The binder covers a mostly helical surface of a recombinase from Bacteroidota, where aromatic and other hydrophobic side chains lie among charged ones. It is a 71-residue minibinder that meets this surface with two helices. Everything said here about binding, including the structures and the outcomes, comes from computational prediction and not from measurement.

Target, possibly a single domain of the protein: MKKTTIITSVVNGRIKRNRHLVTKIFQAYEGKNLKLTFESEGKKRSNPQNAYYWGVIVPLIQEGIFNEWGEYMSKEQVHEMLKYNCNYKEIVNENTGEIIRSVRSTSDNSTITQEDYHEKCRRLAFNYFNVEIPLPNEELTLKFK

Starting binder: SSKEKRKKFRELMEEYKKIFKEARKVEEALEAGSKNPKELQEKLEELAKKLQKLFQQMAEVMQEIKEEKKQ

Predicted structure:
């Protein structure tokens, strides 16, 4: 592995967010010299997948849960529910034909993995809450109707 | 009928909230850098599977309620 990047936060001079992932990386480098580079995470506009997720997917599903189930969930609770229900891949057991869901590692941050996660979130919204979530950038044109 | 299904939905939601709180505690322990991360990861996977099942059960009950109203 040539380079690993983890997004975290600093509170009171300490790493807080994703601390377990940081620990895993340190463990992977046990006994090796490590070069650390620190930079501020970019502004919101430099991560369109994240802006779409927190600005469109999460709020629309929050609304759908309230409208359809009568349950009030904060955006953080919606995010965690989505993580447990949508952040997975399907593996076929070739011997039995059984389909097994395998939860993805939180370190798998590829663009393809995020698009798959977002697609599963959109399917969940439609199938369970009758909410049609617009694709990225499509939402901007629908908002002003 | 619909009254019995709504009671079942409430029971599933209460269990969901209980398991969700447990999963949040495990995640917080992992974020804090537990000495036993493998055991906590395995526990979290187990809890996540329970949450997935409860979510599906709640959705099925709610769908049944909606289909009865269509008739």
């Amino acid at each position: 592995m040539k380079k690993t990047t983890i997004i975290t936060s600093v509170v009171n001079g300490r790493i807080k967010r994703n601390r377990h992932l940081v620990t895993k990386i340190f463990q992977a480098y046990e006994g090796k010299n490590l070069k650390l580079t620190f930079e501020s995470e970019g502004k919101k506009r430099s991560n369109p997948q994240n802006a779409y997720y927190w600005g469109v997917i999460v709020p629309l599903i929050q609304e759908g849960i309230f409208n359809e189930w009568g349950e009030y969930m904060s955006k953080e609770q919606v995010h965690e529910m989505l993580k447990y229900n949508c952040n997975y891949k399907e593996i076929v057991n070739e011997n039995t034909g059984e389909i097994i869901r395998s939860v993805r590692s939180t370190s798998d941050n590829s663009t393809i993995t995020q698009e798959d996660y977002h697609e599963k979130c959109r399917r969940l919204a439609f199938n369970y809450f009758n909410v049609e979530i617009p694709l990225p950038n499509e939402e901007l044109t629908l908002k002003f109707k | 009928s619909s009254k019995e299904k709504r009671k079942k939905f409430r029971e599933l939601m209460e269990e969901y909230k209980k398991i969700f709180k447990e999963a949040r505690k495990v995640e917080e322990a992992l974020e804090a850098g537990s000495k036993n991360p493998k055991e906590l990861q395995e526990k979290l996977e187990e809890l996540a599977k329970k949450l997935q099942k409860l979510f599906q059960q709640m959705a099925e009950v709610m769908q049944e309620i909606k289909e009865e109203k269509k008739q």

At the start, binder Phe9, Met13, Met58 and Met62 gather around target Trp69. Binder Phe55 lies against target Trp69, Met81, Asn85, Leu124, Tyr128 and Phe129. Target Tyr84 meets binder Phe20, Ala48 and Leu51, and forms hydrogen bonds with binder Glu27 and, through its backbone, Gln52. Binder Lys17, Arg24, Glu27 and Lys66 make salt bridges to target Glu71, Glu80, Lys83 and Glu68, respectively. Each mutant is built from and compared with the parent, meaning the best design up to that point. All substitutions are in the binder.

Ala59Gly has a positive predicted effect. In the second helix, Ala59 rests against target Tyr128, whereas glycine only grazes Tyr128 and Trp69. Glycine usually costs a helix some stability, but removing the methyl group may let this helix settle more comfortably against the target's aromatic rings. The mutant becomes the parent.

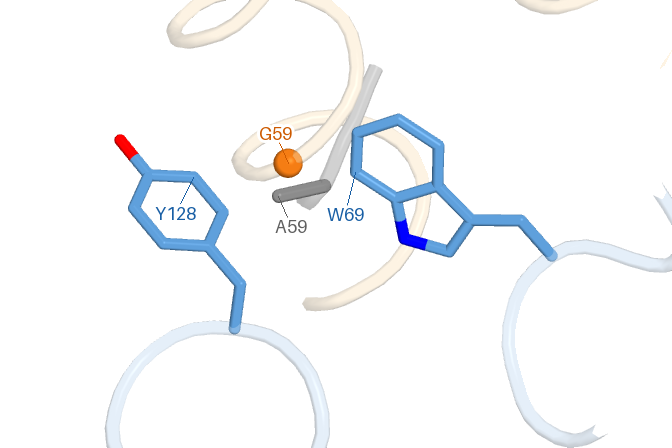
Ala59Gly beside target Trp69 and Tyr128, with the old side chain in gray, the new one in orange and target residues in blue. Here and below, any dashes link polar atoms that lie close in one sampled model; only those that persist from model to model count as bonds in the text.

For Arg24Val, the predicted effect is strongly negative. Arg24, in the first helix, lies along target Glu80 and forms a salt bridge with it, although it also sits near the like charge of target Lys83. The short, uncharged valine keeps no consistent contact, and the binder adopts a different pose. The salt bridge may help to position this particular parent, which is retained.

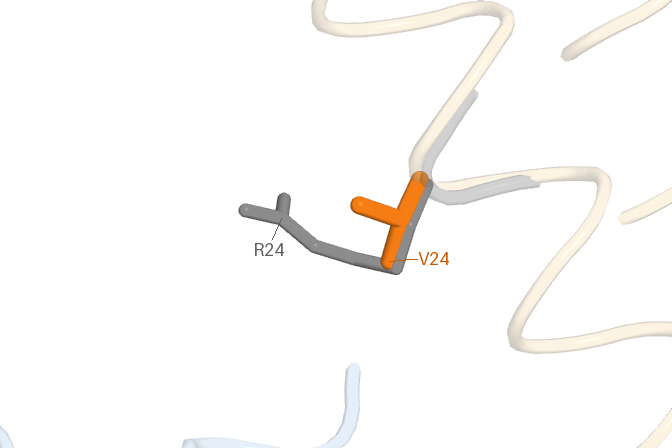
Arg24Val, with the old binder laid onto the new pose and no target residue close enough to draw.

Glu31Gln + Gln41Val gives a negative predicted effect and is dropped. Neither position holds a lasting contact in the parent or the mutant, since the starting design's hydrogen bond from Gln41 to target His20 is already absent. Elsewhere, binder Arg24 stops packing against target Glu80. That suggests an indirect disturbance, which cannot be assigned to either substitution.

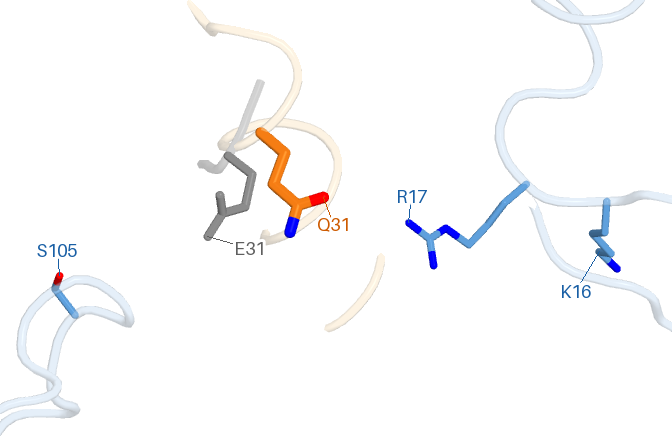
Glu31Gln, with target Lys16, Arg17 and Ser105.

With Met58Leu, the predicted effect is positive. Both side chains sit against target Trp69 from the second helix, and in the mutant binder Phe20 also reaches target Met81. Leucine is similarly hydrophobic but branched and less flexible, so it may give the indole ring a better-defined surface to rest on. The parent now carries Leu58 and Gly59.

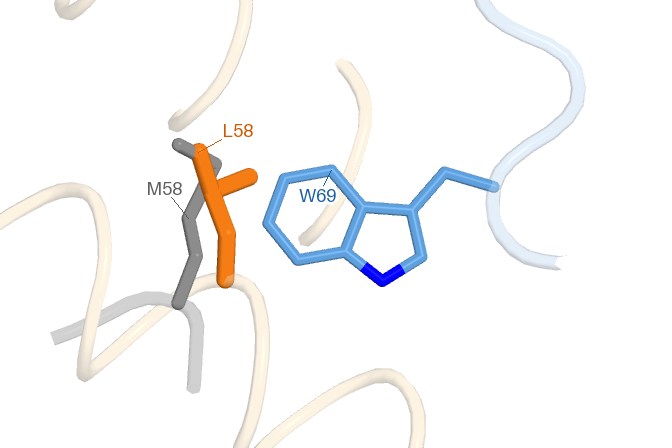
Met58Leu next to target Trp69.

Arg24Glu + Glu27Gln has a strongly negative predicted effect. In the parent, Arg24 pairs with target Glu80, while Glu27, about a turn along the helix, lies against target Tyr84 and hydrogen-bonds to it. The mutant cannot be placed on the target with confidence. An acid at position 24 could repel Glu80, and glutamine is a weaker hydrogen-bond acceptor than glutamate, but the two effects are not separated. Neither substitution is kept.

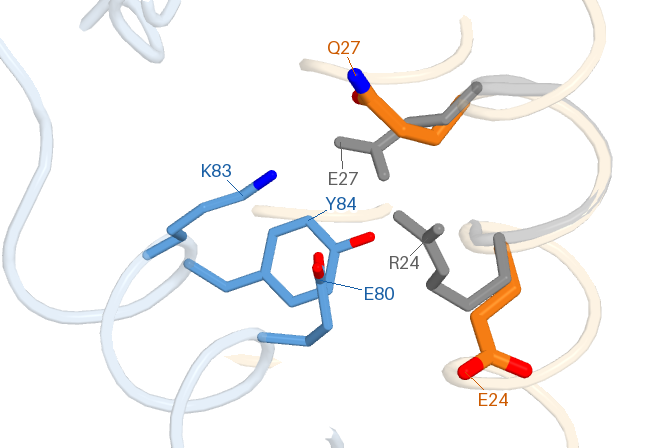
Arg24Glu + Glu27Gln laid onto the parent's pose, with target Glu80, Lys83 and Tyr84.

The predicted effect of Lys49Gln is neutral. Lys49, in the second helix, has no stable partner on the target, and glutamine merely brushes target Arg101. Removing a positive charge near an arginine might seem helpful, but this position appears too peripheral for it to matter. The parent keeps its lysine.

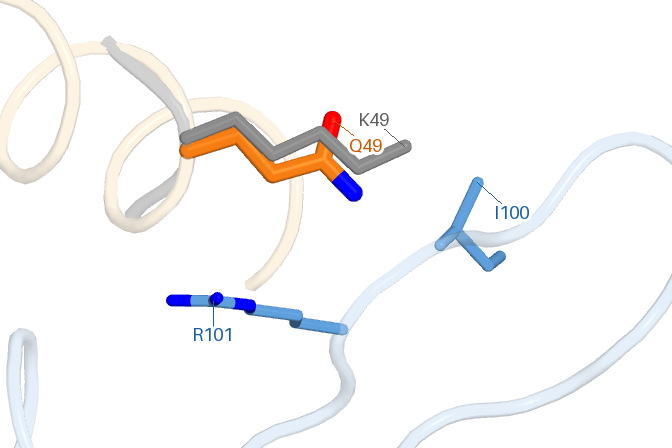
Lys49Gln, with target Ile100 and Arg101.

Glu14Ala makes essentially no predicted difference. Neither side chain engages the target from this spot in the first helix, and alanine is well suited to a helix, which probably explains the tolerance. The substitution is not carried forward.

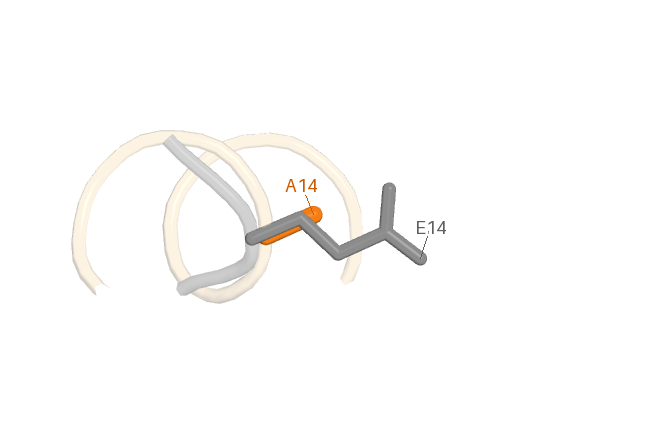
Glu14Ala, with no target residue near enough to be drawn.

Ala23Gly produces a large negative predicted effect. The methyl group of Ala23 sits against target Tyr84, and without it no reliable binding pose emerges. Glycine both removes that contact and makes the first helix more flexible, and either could contribute. The same exchange is favorable at position 59, so the value of a methyl group depends on its surroundings. Ala23 stays.

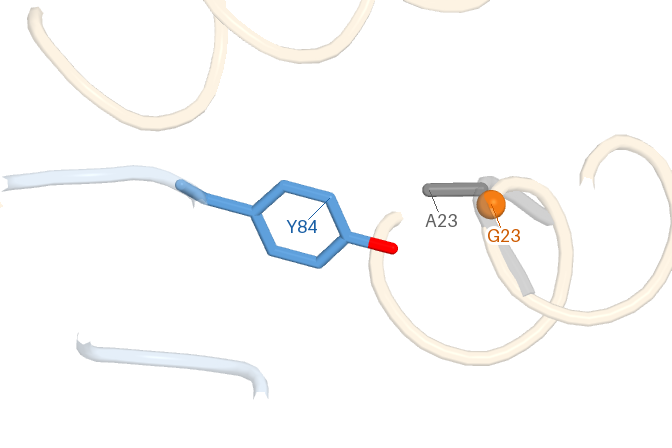
Ala23Gly laid onto the parent's pose, beside target Tyr84.

Phe20Met is also strongly negative in its predicted effect. The Phe20 ring spans target Gln77, Glu80, Met81 and Tyr84, while the methionine mutant has an uncertain placement. Methionine preserves hydrophobicity, but a flexible chain probably cannot replace the broad, rigid face that the ring presents to this target helix. The parent is unchanged.

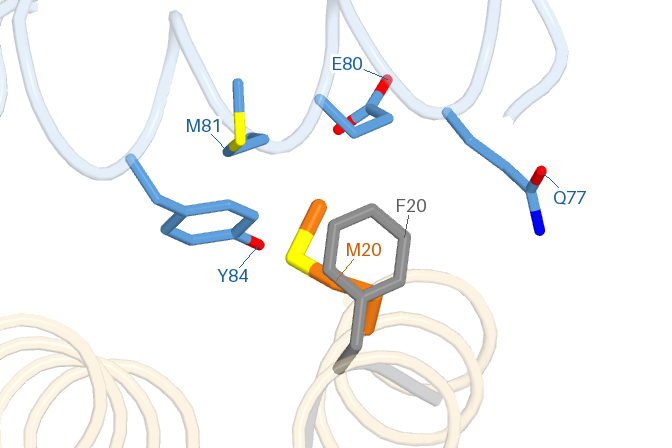
Phe20Met, with target Gln77, Glu80, Met81 and Tyr84.

For Arg24Thr + Val61Thr, the predicted effect is markedly negative. The salt bridge to target Glu80 disappears and the binder docks differently, leaving Thr24 in faint contact with target loop residues Val103 and Arg104. Position 61 makes no steady contact with either side chain, though a polar group there could affect the binder's own packing. The loss could come from either substitution, and both are discarded.

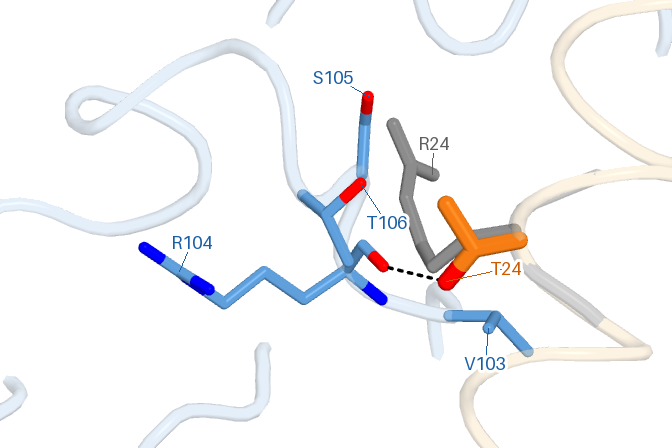
Arg24Thr, with the old binder laid onto the new pose, near target Val103, Arg104, Ser105 and Thr106.

Arg24Lys + Leu58Glu has a strongly negative predicted effect. The parent's contacts from Arg24 to target Glu80 and from Leu58 to target Trp69 give way to a complex with no dependable pose. Lysine preserves the positive charge, whereas glutamate brings a carboxylate into a hydrophobic cluster. That makes Glu58 the likelier cause on chemical grounds, although it is not tested alone. The parent stands.

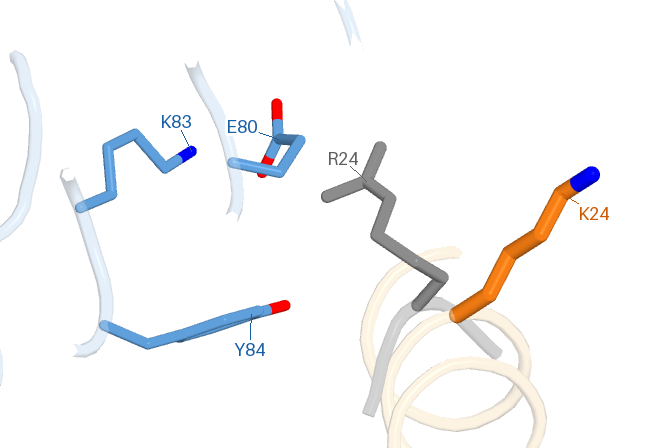
Arg24Lys laid onto the parent's pose, with target Glu80, Lys83 and Tyr84.

The predicted effect of Arg24Val + Ala48Thr is positive. Val24 gives up the salt bridge to target Glu80, escapes the like charge of target Lys83 and lightly touches target Tyr84. On the second helix, Ala48 only skims target Tyr84 and Val103, while the larger threonine packs against Tyr84. A closer fit around the tyrosine may make the salt bridge dispensable. However, the earlier Arg24Val mutant lacks Leu58 as well as Thr48, so the reversal cannot be credited to threonine alone. Both substitutions enter the parent.

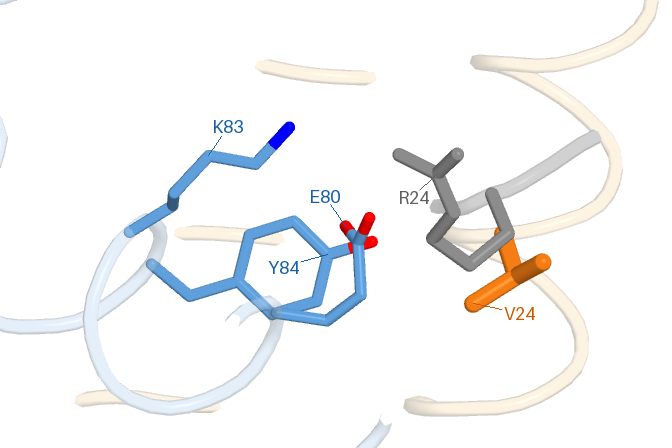
Arg24Val, with target Glu80, Lys83 and Tyr84.

Lys49Gln + Gln63Arg is neutral in its predicted effect. Position 49 has no regular contact before or after. Gln63, farther along the second helix, has none either, and arginine reaches just far enough to graze target Asn127 and Tyr128. Such glancing contact apparently adds little, and the pair is left out.

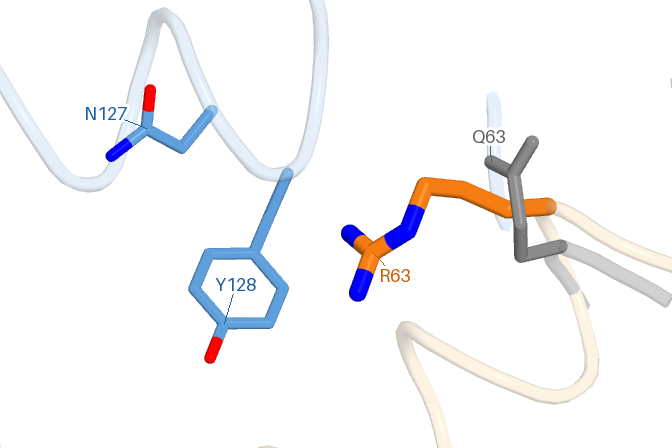
Gln63Arg, with target Asn127 and Tyr128.

Gly59Val brings a large negative predicted effect. Valine presses against target Trp69 and Tyr128, which glycine hardly reaches, and binder Phe20 loses its contact with target Met73. The branched side chain probably wedges the helix away from its preferred position. Together with the gain from alanine to glycine, this suggests there is very little room here. Gly59 remains.

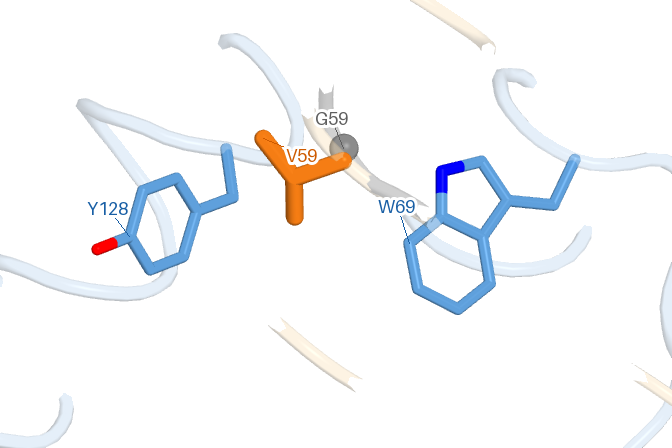
Gly59Val beside target Trp69 and Tyr128.

With Glu22Gln, the predicted effect is strongly negative. Neither side chain has a persistent target contact from this position in the first helix, yet the binder shifts on the target. The contacts do not explain the result, and the parent keeps Glu22.

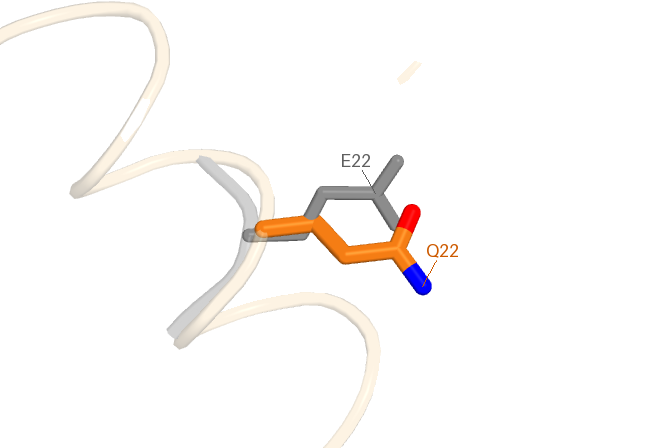
Glu22Gln, with the old binder laid onto the new pose and no target residue within drawing range.

Glu27Gln + Glu31Ala has a large negative predicted effect. Glu27 forms a salt bridge with target Lys83 and a hydrogen bond with target Tyr84, despite lying near the like charge of target Glu80. Glu31 just reaches target Lys16, Asn18 and Arg19. With both acids gone, the binder's position becomes unresolved. Losing negative charge beside these basic residues is a plausible cause, though neither substitution is isolated. The mutant is set aside.

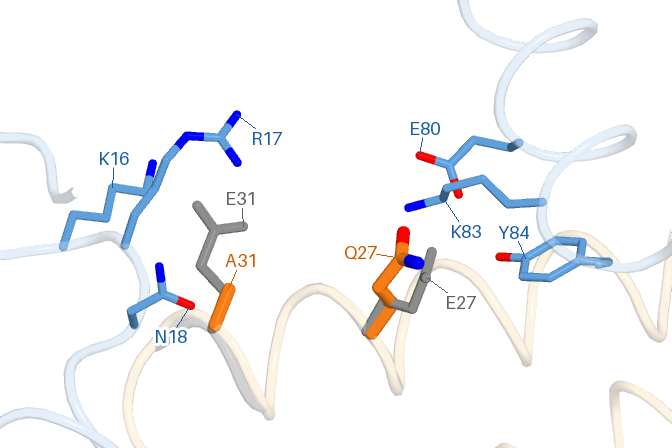
Glu27Gln + Glu31Ala laid onto the parent's pose, with target Lys16, Arg17, Asn18, Glu80, Lys83 and Tyr84.

The best design overall is Arg24Val + Ala48Thr + Met58Leu + Ala59Gly. Its predicted binding is much better than that of the starting binder, and its interface is modelled with confidence.

Final binder: SSKEKRKKFRELMEEYKKIFKEAVKVEEALEAGSKNPKELQEKLEELTKKLQKLFQQLGEVMQEIKEEKKQ

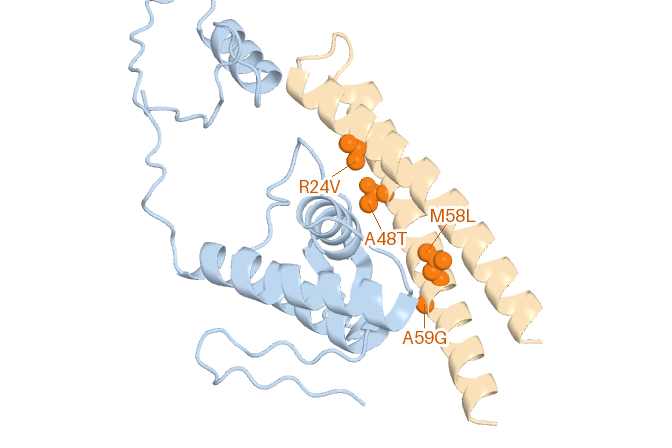
The whole final complex, with the target in pale blue, the binder in pale orange and the side chains that differ from the start as orange spheres.

The predictions favor a binder that fits closely around target Trp69 and Tyr84. Trp69 takes hydrophobic side chains from binder positions 9, 13, 55, 58 and 62, with leucine preferred to methionine at 58 and glycine preferred at neighboring 59. Binder Phe55 has wide-ranging contacts, although it is never varied. Around Tyr84, the favored arrangement is an aromatic ring at binder position 20, alanine at 23, threonine at 48 and leucine at 51, with Gln52 hydrogen-bonding to the target backbone.

At the edges, the best model pairs binder Glu27 with target Lys83 and Tyr84, binder Lys17 with target Glu71, and binder Lys66 with target Glu68. Valine can replace Arg24 in a design that also has Thr48 and Leu58, while every other mutant at position 24 fares much worse than its parent. The predictions argue against bulk at 59, methionine at 20 and glycine at 23, and less directly against a charge at 58 or the loss of the acid at 27. The substitutions tried at peripheral positions 14, 49 and 63 change little, but Glu22Gln shows that a residue with no target contact is not always free to vary.